# Recognition of the kinase RsbW by a helical minibinder

The surface that this binder covers on the serine-protein kinase RsbW, from a Chlamydiota bacterium, is largely helical. Leucine, methionine and phenylalanine side chains lie among acidic and basic ones, and the 89-residue binder meets them mainly with its first and fourth helices.

Target sequence: MTSSTRSFPTDLSILPHILSWVRKQVEDTPLDFSDKMRIELALEEAVVNMIQHGTAKKFTLICRHKPNREIEFELSDQGDSFNPLTHPERQNKDLPIEEIEVGGVGLPLMKKCMDALFYRREGEKNILTMVKNI

Starting binder: MSIAENIRRLKDAYRTGRSREETLEEVERLREELKRRGSEEARRLAELLEAFERVLRSSSEHSSDAARQVYREILRAYVDLDDEERAFQ

Modelled complex:
């Protein structure tokens, strides 16, 4: 098992650097390109969600690679309690049709991309865990 | 170039915010690649890419709320297409 950790400010301008770091973590796995891309999509949604809905000024990503078993990403911050796995996805209403699904946290995409998602509140930390089987 | 590779390029162009023109170039490249597919999933993705192009051209800002909404739907449609294509491998 290998582990890598990096912290980032909660700022959309840093998103390219965050995604580059994620991409490097999956580079050496035996996953095919499509599965690696799904991990990138899920992490993008999770990070954008935390930047836009969270209250923390920085967050930490931990990647744990367990060869022949799984790759796991853990996203943590010390903002106010926020569980993206139970957050309401729909805000209706009816103005422009394109707004029907606005305001969601991207949970359907994250669920399609990863094999497991877990949330916990540990002390003052929000911790989201995202797992892809290898 | 695969659909997945084209999606990664589109994502990188859009998220870096460097220019609308770079994003539109990637949209067109992906639309060209999709012409060889006949599935409903490919047609849906192509329709969303057309809508994305229109939204990007009509806004003075590269990353408007409308553009982000369509972008999210593109990503969902890509995963649906990828699921469909895996079923035949």
């Amino acid at each position: 098992m290998t582990s890598s950790t990096r912290s980032f400010p909660t700022d959309l301008s840093i998103l390219p650097h965050i995604l580059s770091w994620v991409r490097k973590q999956v580079e050496d796995t035996p996953l095919d390109f499509s599965d690696k891309m799904r991990i990138e999509l899920a992490l993008e949604e999770a990070v954008v969600n935390m930047i836009q809905h969270g209250t923390a000024k920085k967050f930490t990503l931990i990647c744990r690679h367990k060869p022949n078993r799984e790759i796991e990403f853990e996203l943590s911050d010390q903002g106010d309690s926020f569980n993206p796995l139970t957050h309401p996805e729909r805000q209706n209403k009816d103005l422009p049709i394109e707004e029907i699904e606005v305001g969601g946290v991207g949970l359907p995409l994250m669920k399609k991309c990863m094999d497991a998602l877990f949330y916990r509140r540990e002390g003052e930390k929000n911790i989201l865990t995202m797992v892809k089987n290898i | 170039m695969s659909i997945a590779e084209n999606i990664r390029r589109l994502k990188d162009a859009y998220r870096t915010g460097r220019s609308r023109e770079e994003t539109l170039e990637e949209v067109e490249r992906l639309r060209e690649e999709l012409k060889r597919r006949g599935s409903e999933e490919a047609r849906r993705l192509a329709e969303l890419l057309e809508a994305f192009e229109r939204v990007l051209r009509s806004s003075s800002e590269h990353s408007s709320d409308a553009a982000r909404q369509v972008y999210r739907e593109i990503l969902r449609a890509y995963v649906d297409l990828d699921d469909e294509e895996r079923a035949f491998q």

All complexes described here are computer models, and every binding outcome is a prediction drawn from them rather than a measurement. Each mutant carries two mutations in the binder and is compared with the template, the best design up to that point.

## Asparagine in place of Arg72, phenylalanine in place of Val79

In the binder's fourth helix, Arg72 forms a salt bridge with target Glu45 and a hydrogen bond to the Gly104 backbone, while Val79 rests against target Lys112.

The mutant is predicted to be strongly deleterious. Asn72 touches only target Val105, and Phe79 lies among target Arg38, Leu41, Leu109, Lys112 and Cys113. Lost polar bonds, crowding by the ring, or both may be responsible.

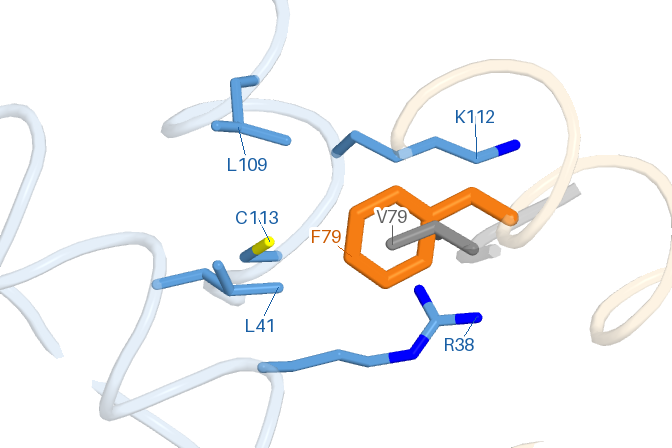
Phenylalanine in place of Val79, near Arg38, Leu41, Leu109, Lys112 and Cys113, with the old side chain gray, the new one orange and target residues blue. Only one of the repeated predictions is pictured each time, with dashes for its possible hydrogen bonds; only those that persist from model to model count as bonds in the text.

## Methionine in place of Arg68, glutamate in place of Arg86

Binder Arg68 only grazes target Gln52. Arg86 pairs with target Asp32 and Asp35 and hydrogen-bonds to Ser34, although it lies near the like-charged Arg38.

A deleterious effect is predicted. Met68 finds no lasting partner, and Glu86 brings a negative charge close to target Asp35. Exchanging attraction for repulsion is the likely cost.

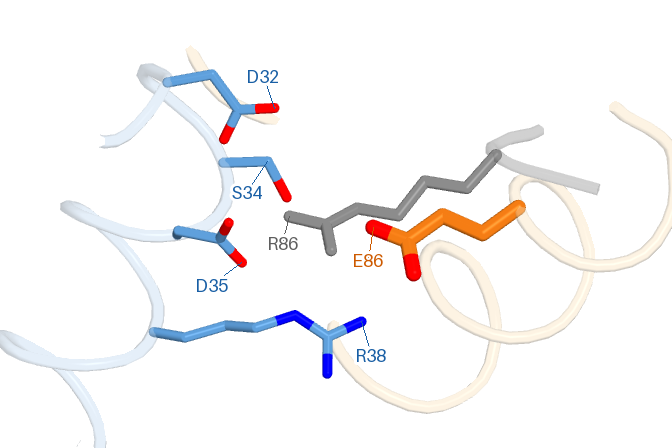
Glutamate in place of Arg86, with target Asp32, Ser34, Asp35 and Arg38.

## Arginine in place of Leu75, asparagine in place of Asp82

Binder Leu75 lies against target Leu41 and Leu109. Asp82 bonds to target Ser34 and pairs with Arg38.

Together the mutations are predicted to be neutral. Arg75 still touches both leucines and adds salt bridges to target Glu44 and Glu45, while Asn82 hydrogen-bonds to Arg38. Arginine's long hydrocarbon stem can evidently stand in for leucine, though a gain at one site could mask a loss at the other.

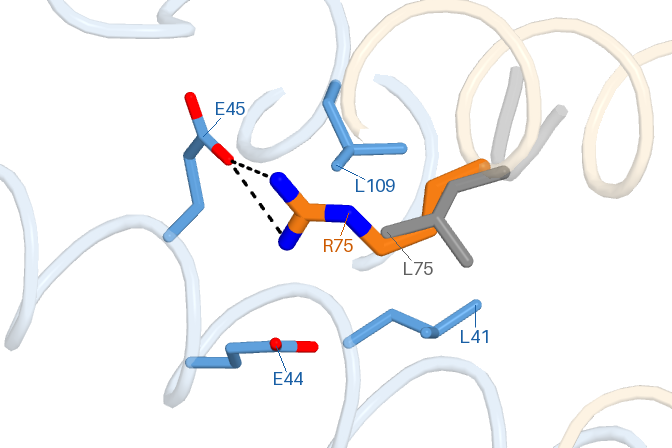
Arginine in place of Leu75, with target Leu41, Glu44, Glu45 and Leu109.

## Tryptophan in place of Ala4 and of Asp12

In the binder's first helix, Ala4 touches target Phe33 and Asp12 forms a salt bridge with target Arg23.

This pair is predicted to be deleterious. Trp4 still meets only Phe33, Trp12 has no steady partner, and binder Glu5 loses touch with Phe33. The bulky rings seem to offer little in return for the salt bridge.

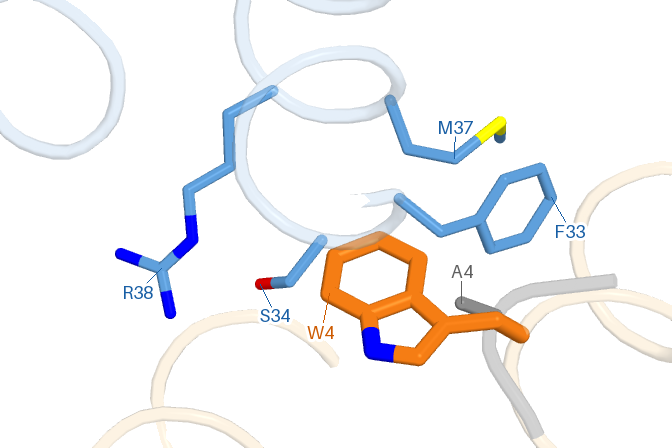
Tryptophan in place of Ala4, with target Phe33, Ser34, Met37 and Arg38.

## Leucine in place of Ile7, tryptophan in place of Tyr78

Binder Ile7 scarcely reaches target Met37, and Tyr78 leans on target Leu41.

The mutant is predicted to be beneficial and becomes the template. Leu7 settles against Met37, while Trp78 spreads over target Ser34, Met37, Arg38 and Leu41. Fuller burial of this nonpolar patch probably outweighs the loss of binder Arg86's hydrogen bond to Ser34, but neither mutation can be credited alone.

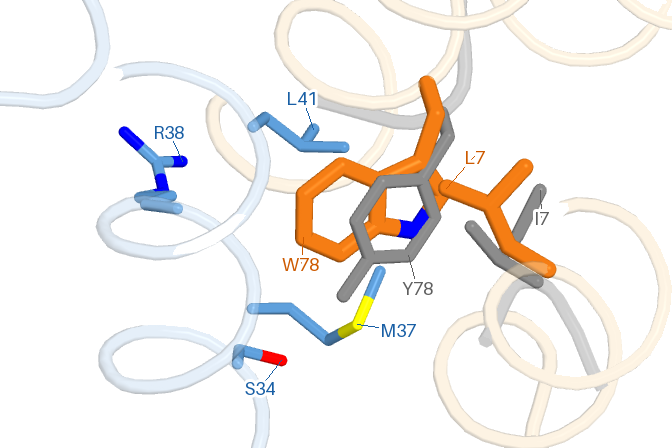
Tryptophan in place of Tyr78 and leucine in place of Ile7, with target Ser34, Met37, Arg38 and Leu41.

## Serine in place of Ala4, aspartate in place of Glu73

Binder Ala4 adjoins target Phe33. In this template, Glu73 hydrogen-bonds to target Asn92 and touches Ile100.

The prediction is neutral. Ser4 keeps Phe33 and adds a hydrogen bond to target Ser34, whereas the shorter Asp73 loses its partners. These small changes may offset each other, or simply matter little.

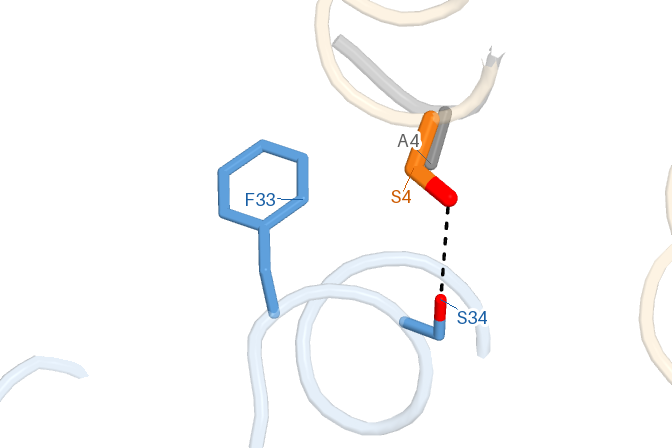
Serine in place of Ala4, with target Phe33 and Ser34.

## Valine in place of Lys11, histidine in place of Glu40

Binder Lys11 lies across target Met37 and Leu41 and pairs with target Glu40 and Glu44, close to the positive Arg23. The binder's own Glu40 makes no regular contact.

These mutations, too, are predicted to be neutral. Neither new side chain engages the target steadily. The lysine's salt bridges thus appear dispensable, perhaps because shedding water and approaching Arg23 cancel their benefit.

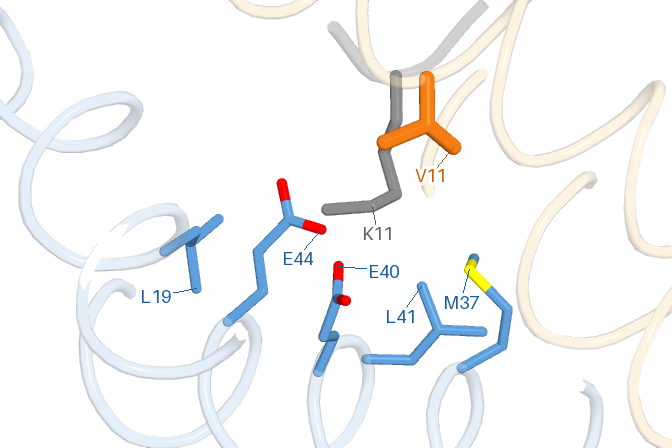
Valine in place of Lys11, with target Leu19, Met37, Glu40, Leu41 and Glu44.

## Aspartate in place of Glu5, arginine in place of Lys11

Binder Glu5 touches target Phe33, and Lys11 bridges target Glu40 and Glu44.

Predicted binding is essentially unchanged. Asp5 retains Phe33, and Arg11 keeps both salt bridges while touching target Leu19, Met37 and Glu44. Conserving each charge seems to conserve each role.

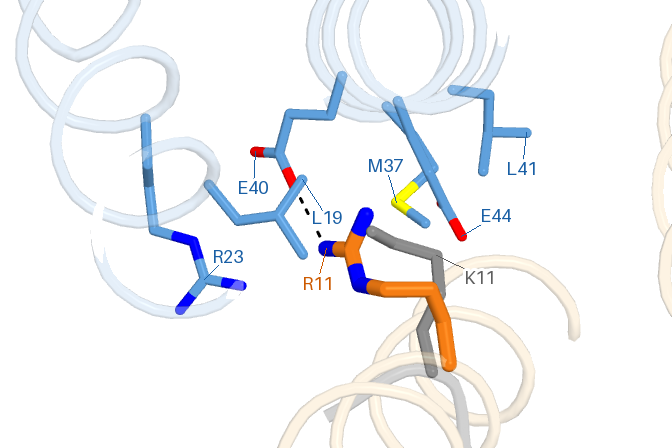
Arginine in place of Lys11, with target Leu19, Arg23, Met37, Glu40, Leu41 and Glu44.

## Asparagine in place of Leu7, arginine in place of Lys11

Binder Leu7 and Lys11, one helical turn apart, both cover target Met37.

The combination is predicted to be strongly deleterious. Asn7 still meets Met37, but Arg11 bridges only target Glu40, and binder Arg15 and Tyr71 lose contacts with target Glu44. Since Arg11 is tolerated in the preceding mutant, suspicion falls on Asn7, a polar amide pressed against a nonpolar methionine.

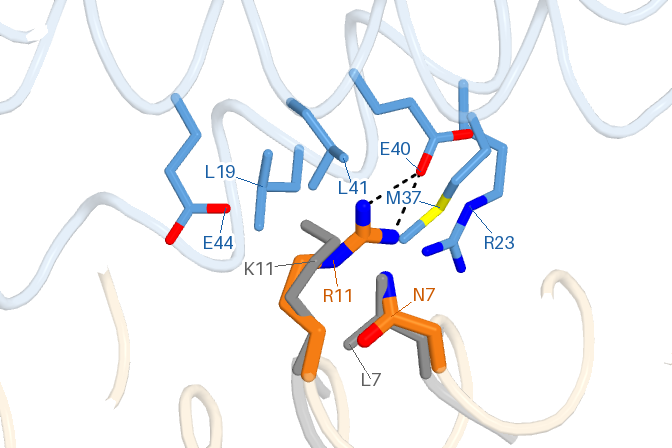
Arginine in place of Lys11 and asparagine in place of Leu7, with target Leu19, Arg23, Met37, Glu40, Leu41 and Glu44.

## Methionine in place of Arg44, valine in place of Arg86

From the binder's third helix, Arg44 hydrogen-bonds to the target backbone at Asn92 and Leu95. Arg86 pairs with target Asp32 and Asp35.

The predicted effect is deleterious. Neither nonpolar replacement holds a target contact, and binder Leu48 and Ala51 leave target Ile97. Either arginine could matter, but the result fits a need for positive charge beside the aspartates.

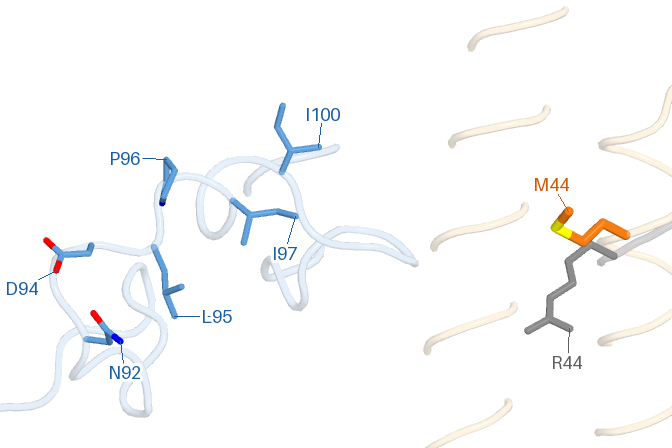
Methionine in place of Arg44, with target Asn92, Asp94, Leu95, Pro96, Ile97 and Ile100.

## Histidine in place of Arg8, phenylalanine in place of Asp65

Binder Arg8 lies against target Arg23, Phe33 and Met37 and pairs with target Glu40. Asp65 has no stable partner.

This mutant is predicted to be deleterious. His8 keeps the packing and hydrogen-bonds to Arg23 but lacks the salt bridge. Phe65 reaches target Val102, while binder Gln69 loses its bond to the target's Glu101 backbone. The contacts do not settle which mutation is responsible.

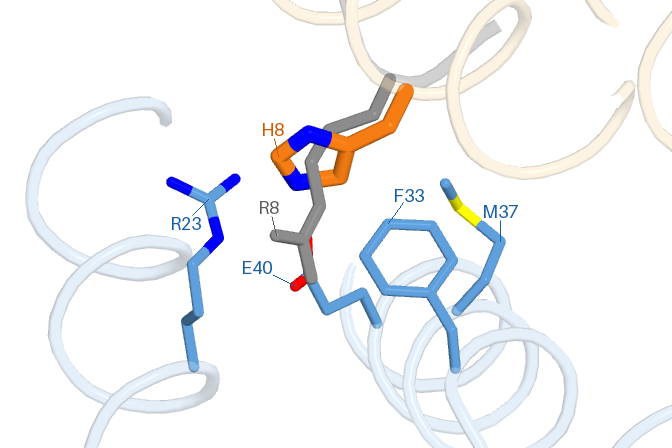
Histidine in place of Arg8, with target Arg23, Phe33, Met37 and Glu40.

## Isoleucine in place of Arg44, tyrosine in place of Val79

Binder Arg44 bonds to the backbone of target Asn92 and Leu95, and Val79 sits against target Leu109 and Lys112.

A strongly deleterious outcome is predicted. Ile44 makes no steady contact. Tyr79 meets target Arg38, Leu109, Lys112 and Cys113 and hydrogen-bonds to the Lys112 backbone. Both mutants with a ring at position 79 fare very poorly, suggesting limited room, although each also gives up an arginine.

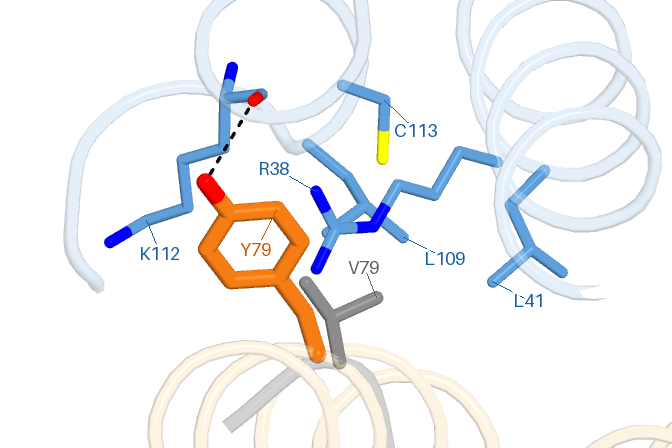
Tyrosine in place of Val79, with target Arg38, Leu41, Leu109, Lys112 and Cys113.

## Glutamine in place of Asp82, aspartate in place of Arg86

Binder Asp82 engages target Ser34 and Arg38, and Arg86 engages target Asp32 and Asp35.

The exchange is predicted to be deleterious. Gln82 merely touches Ser34 and Arg38, while Asp86 takes up a salt bridge with Arg38. That apparently cannot make up for the lost pairings, and every mutant lacking Arg86 shows a predicted decline.

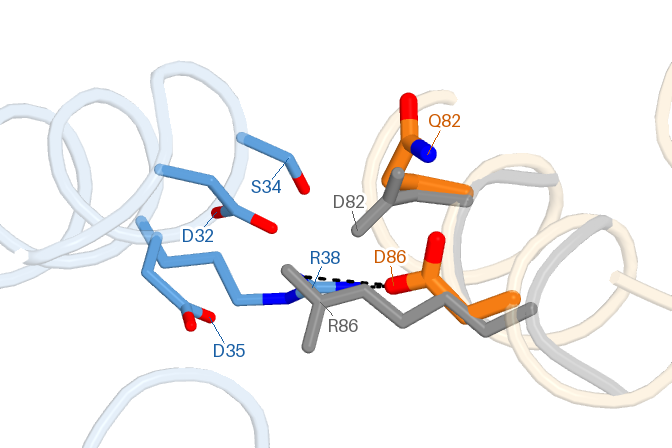
Aspartate in place of Arg86 and glutamine in place of Asp82, with target Asp32, Ser34, Asp35 and Arg38.

## Tyrosine in place of Arg8, asparagine in place of Lys11

Binder Arg8 and Lys11 both pair with target Glu40, and both lie near the like-charged target Arg23.

Removing both charges is predicted to be neutral. Tyr8 hydrogen-bonds to target Arg23 and Glu40 and lies against Phe33, Lys36 and Met37. Asn11 touches Met37 and also bonds to Glu40. Hydrogen bonds and relief of repulsion plausibly compensate for the salt bridges.

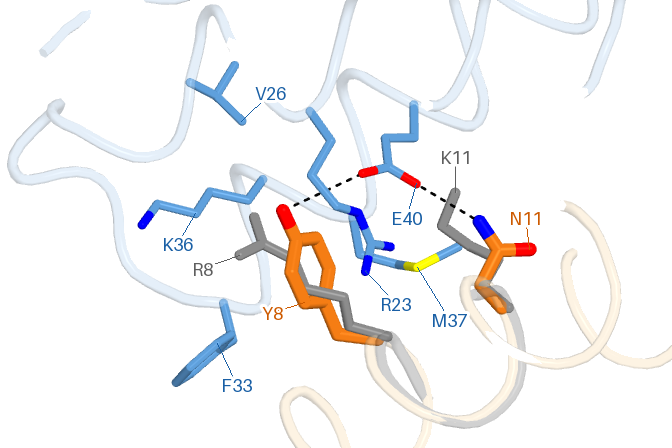
Tyrosine in place of Arg8 and asparagine in place of Lys11, with the old binder laid onto the new pose, beside target Arg23, Val26, Phe33, Lys36, Met37 and Glu40.

## Histidine in place of Lys11, phenylalanine in place of Arg76

Binder Lys11 covers target Met37 and Leu41 while pairing with Glu40 and Glu44. Arg76 pairs with target Glu89 and touches Leu109.

This pair is predicted to be beneficial, and the mutant takes over as template. His11 keeps Met37 and Leu41 and hydrogen-bonds to target Glu44. Phe76 lies against target Pro108, Leu109 and Lys112, whose hydrocarbon portions suit a ring. The tolerance of position 11 hints that Phe76 supplies the gain, but no mutant separates them.

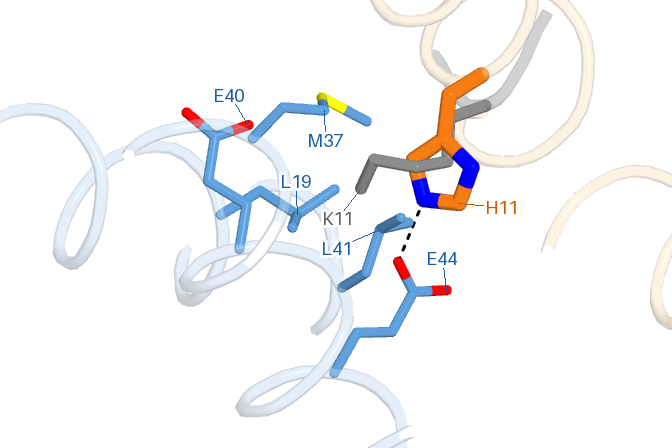
Histidine in place of Lys11, with target Leu19, Met37, Glu40, Leu41 and Glu44.

## Tyrosine in place of Thr16, histidine in place of Glu73

Binder Thr16 touches target Pro16, while Glu73 now has no consistent partner.

The mutant is predicted to be neutral. Tyr16 covers target Leu15, Pro16 and Leu19 and hydrogen-bonds to Glu44, and His73 stays unengaged. The contacts do not explain why the wider coverage brings no gain.

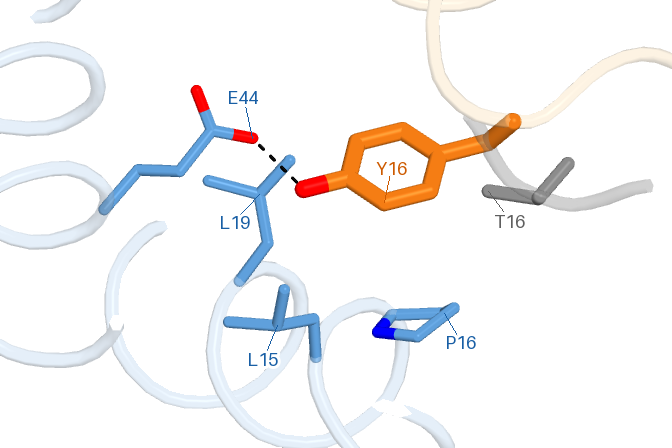
Tyrosine in place of Thr16, with target Leu15, Pro16, Leu19 and Glu44.

## Phenylalanine in place of Glu5, histidine in place of Arg15

Binder Glu5 rests on target Phe33, and Arg15 forms a salt bridge with target Glu44.

Here the prediction is deleterious. Phe5 gains no new partner, and His15 touches target Leu19 but offers Glu44 a hydrogen bond without the charge pairing. Binder Leu7 and His11 also lose target Met37 and Leu41, respectively. The missing salt bridge and looser packing are both plausible causes.

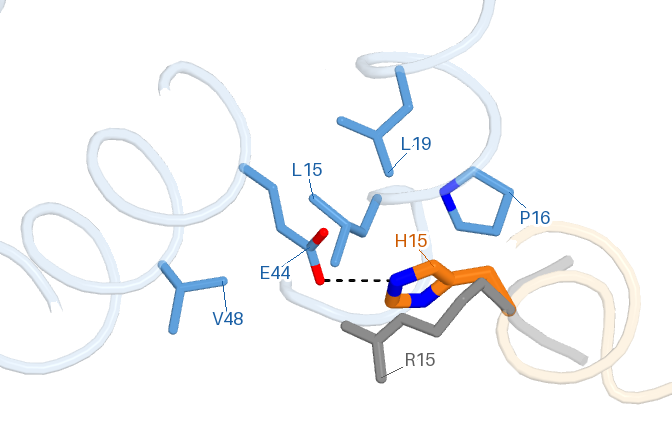
Histidine in place of Arg15, with target Leu15, Pro16, Leu19, Glu44 and Val48.

## Histidine in place of Arg8, tyrosine in place of Thr16

Binder Arg8 pairs with target Glu40 while lying against Arg23, Phe33 and Met37. Thr16 touches target Pro16.

A neutral outcome is predicted. His8 keeps Phe33 and Met37 and hydrogen-bonds to Glu40, while Tyr16 repeats its earlier contacts. His8 therefore looks tolerable, which casts suspicion on its earlier companion, Phe65, although the templates differ.

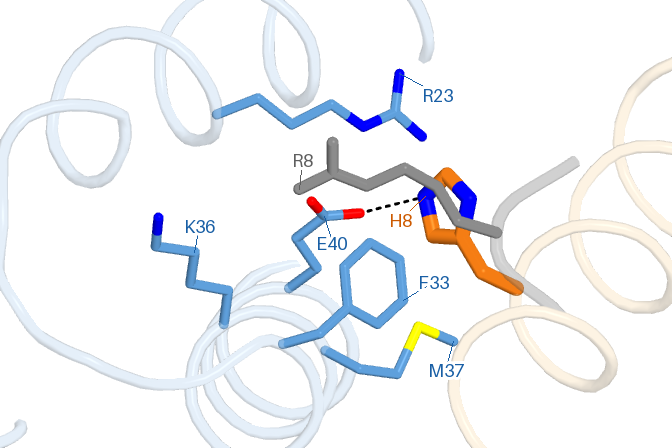
Histidine in place of Arg8, with target Arg23, Phe33, Lys36, Met37 and Glu40.

## What the target asks of a binder

The best design overall carries leucine in place of Ile7, histidine in place of Lys11, phenylalanine in place of Arg76 and tryptophan in place of Tyr78. It is predicted to bind better than the starting design, and its interface is modeled with confidence.

Final binder: MSIAENLRRLHDAYRTGRSREETLEEVERLREELKRRGSEEARRLAELLEAFERVLRSSSEHSSDAARQVYREILFAWVDLDDEERAFQ

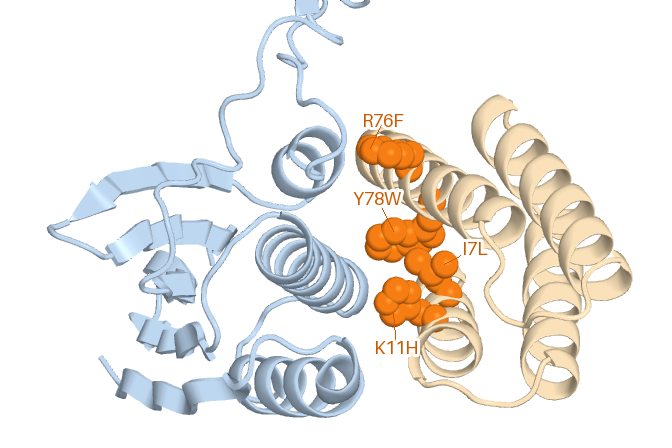
The final complex, with the target pale blue, the binder pale orange and the side chains that differ from the start as orange spheres.

The predictions favor nonpolar cover over two neighboring patches. Binder Leu7 and Trp78 cover the area around target Met37 and Leu41, while Leu75, Phe76 and a compact Val79 meet the area around target Leu109 and Lys112.

Around these patches they favor complementary charge: binder Arg86 for target Asp32 and Asp35, Arg15 for target Glu44, Asp12 for target Arg23, and Asp80, Asp82 and Asp83 for target Arg38 and Lys112. Binder positions 8 and 11 accept varied side chains, including uncharged hydrogen-bonding ones.

Because the mutations come in pairs, individual assignments remain inferences. The predictions nevertheless argue against a polar residue at binder position 7, an aromatic ring at 79, and loss or reversal of the positive charge at 86. Added contacts alone do not ensure better predicted binding.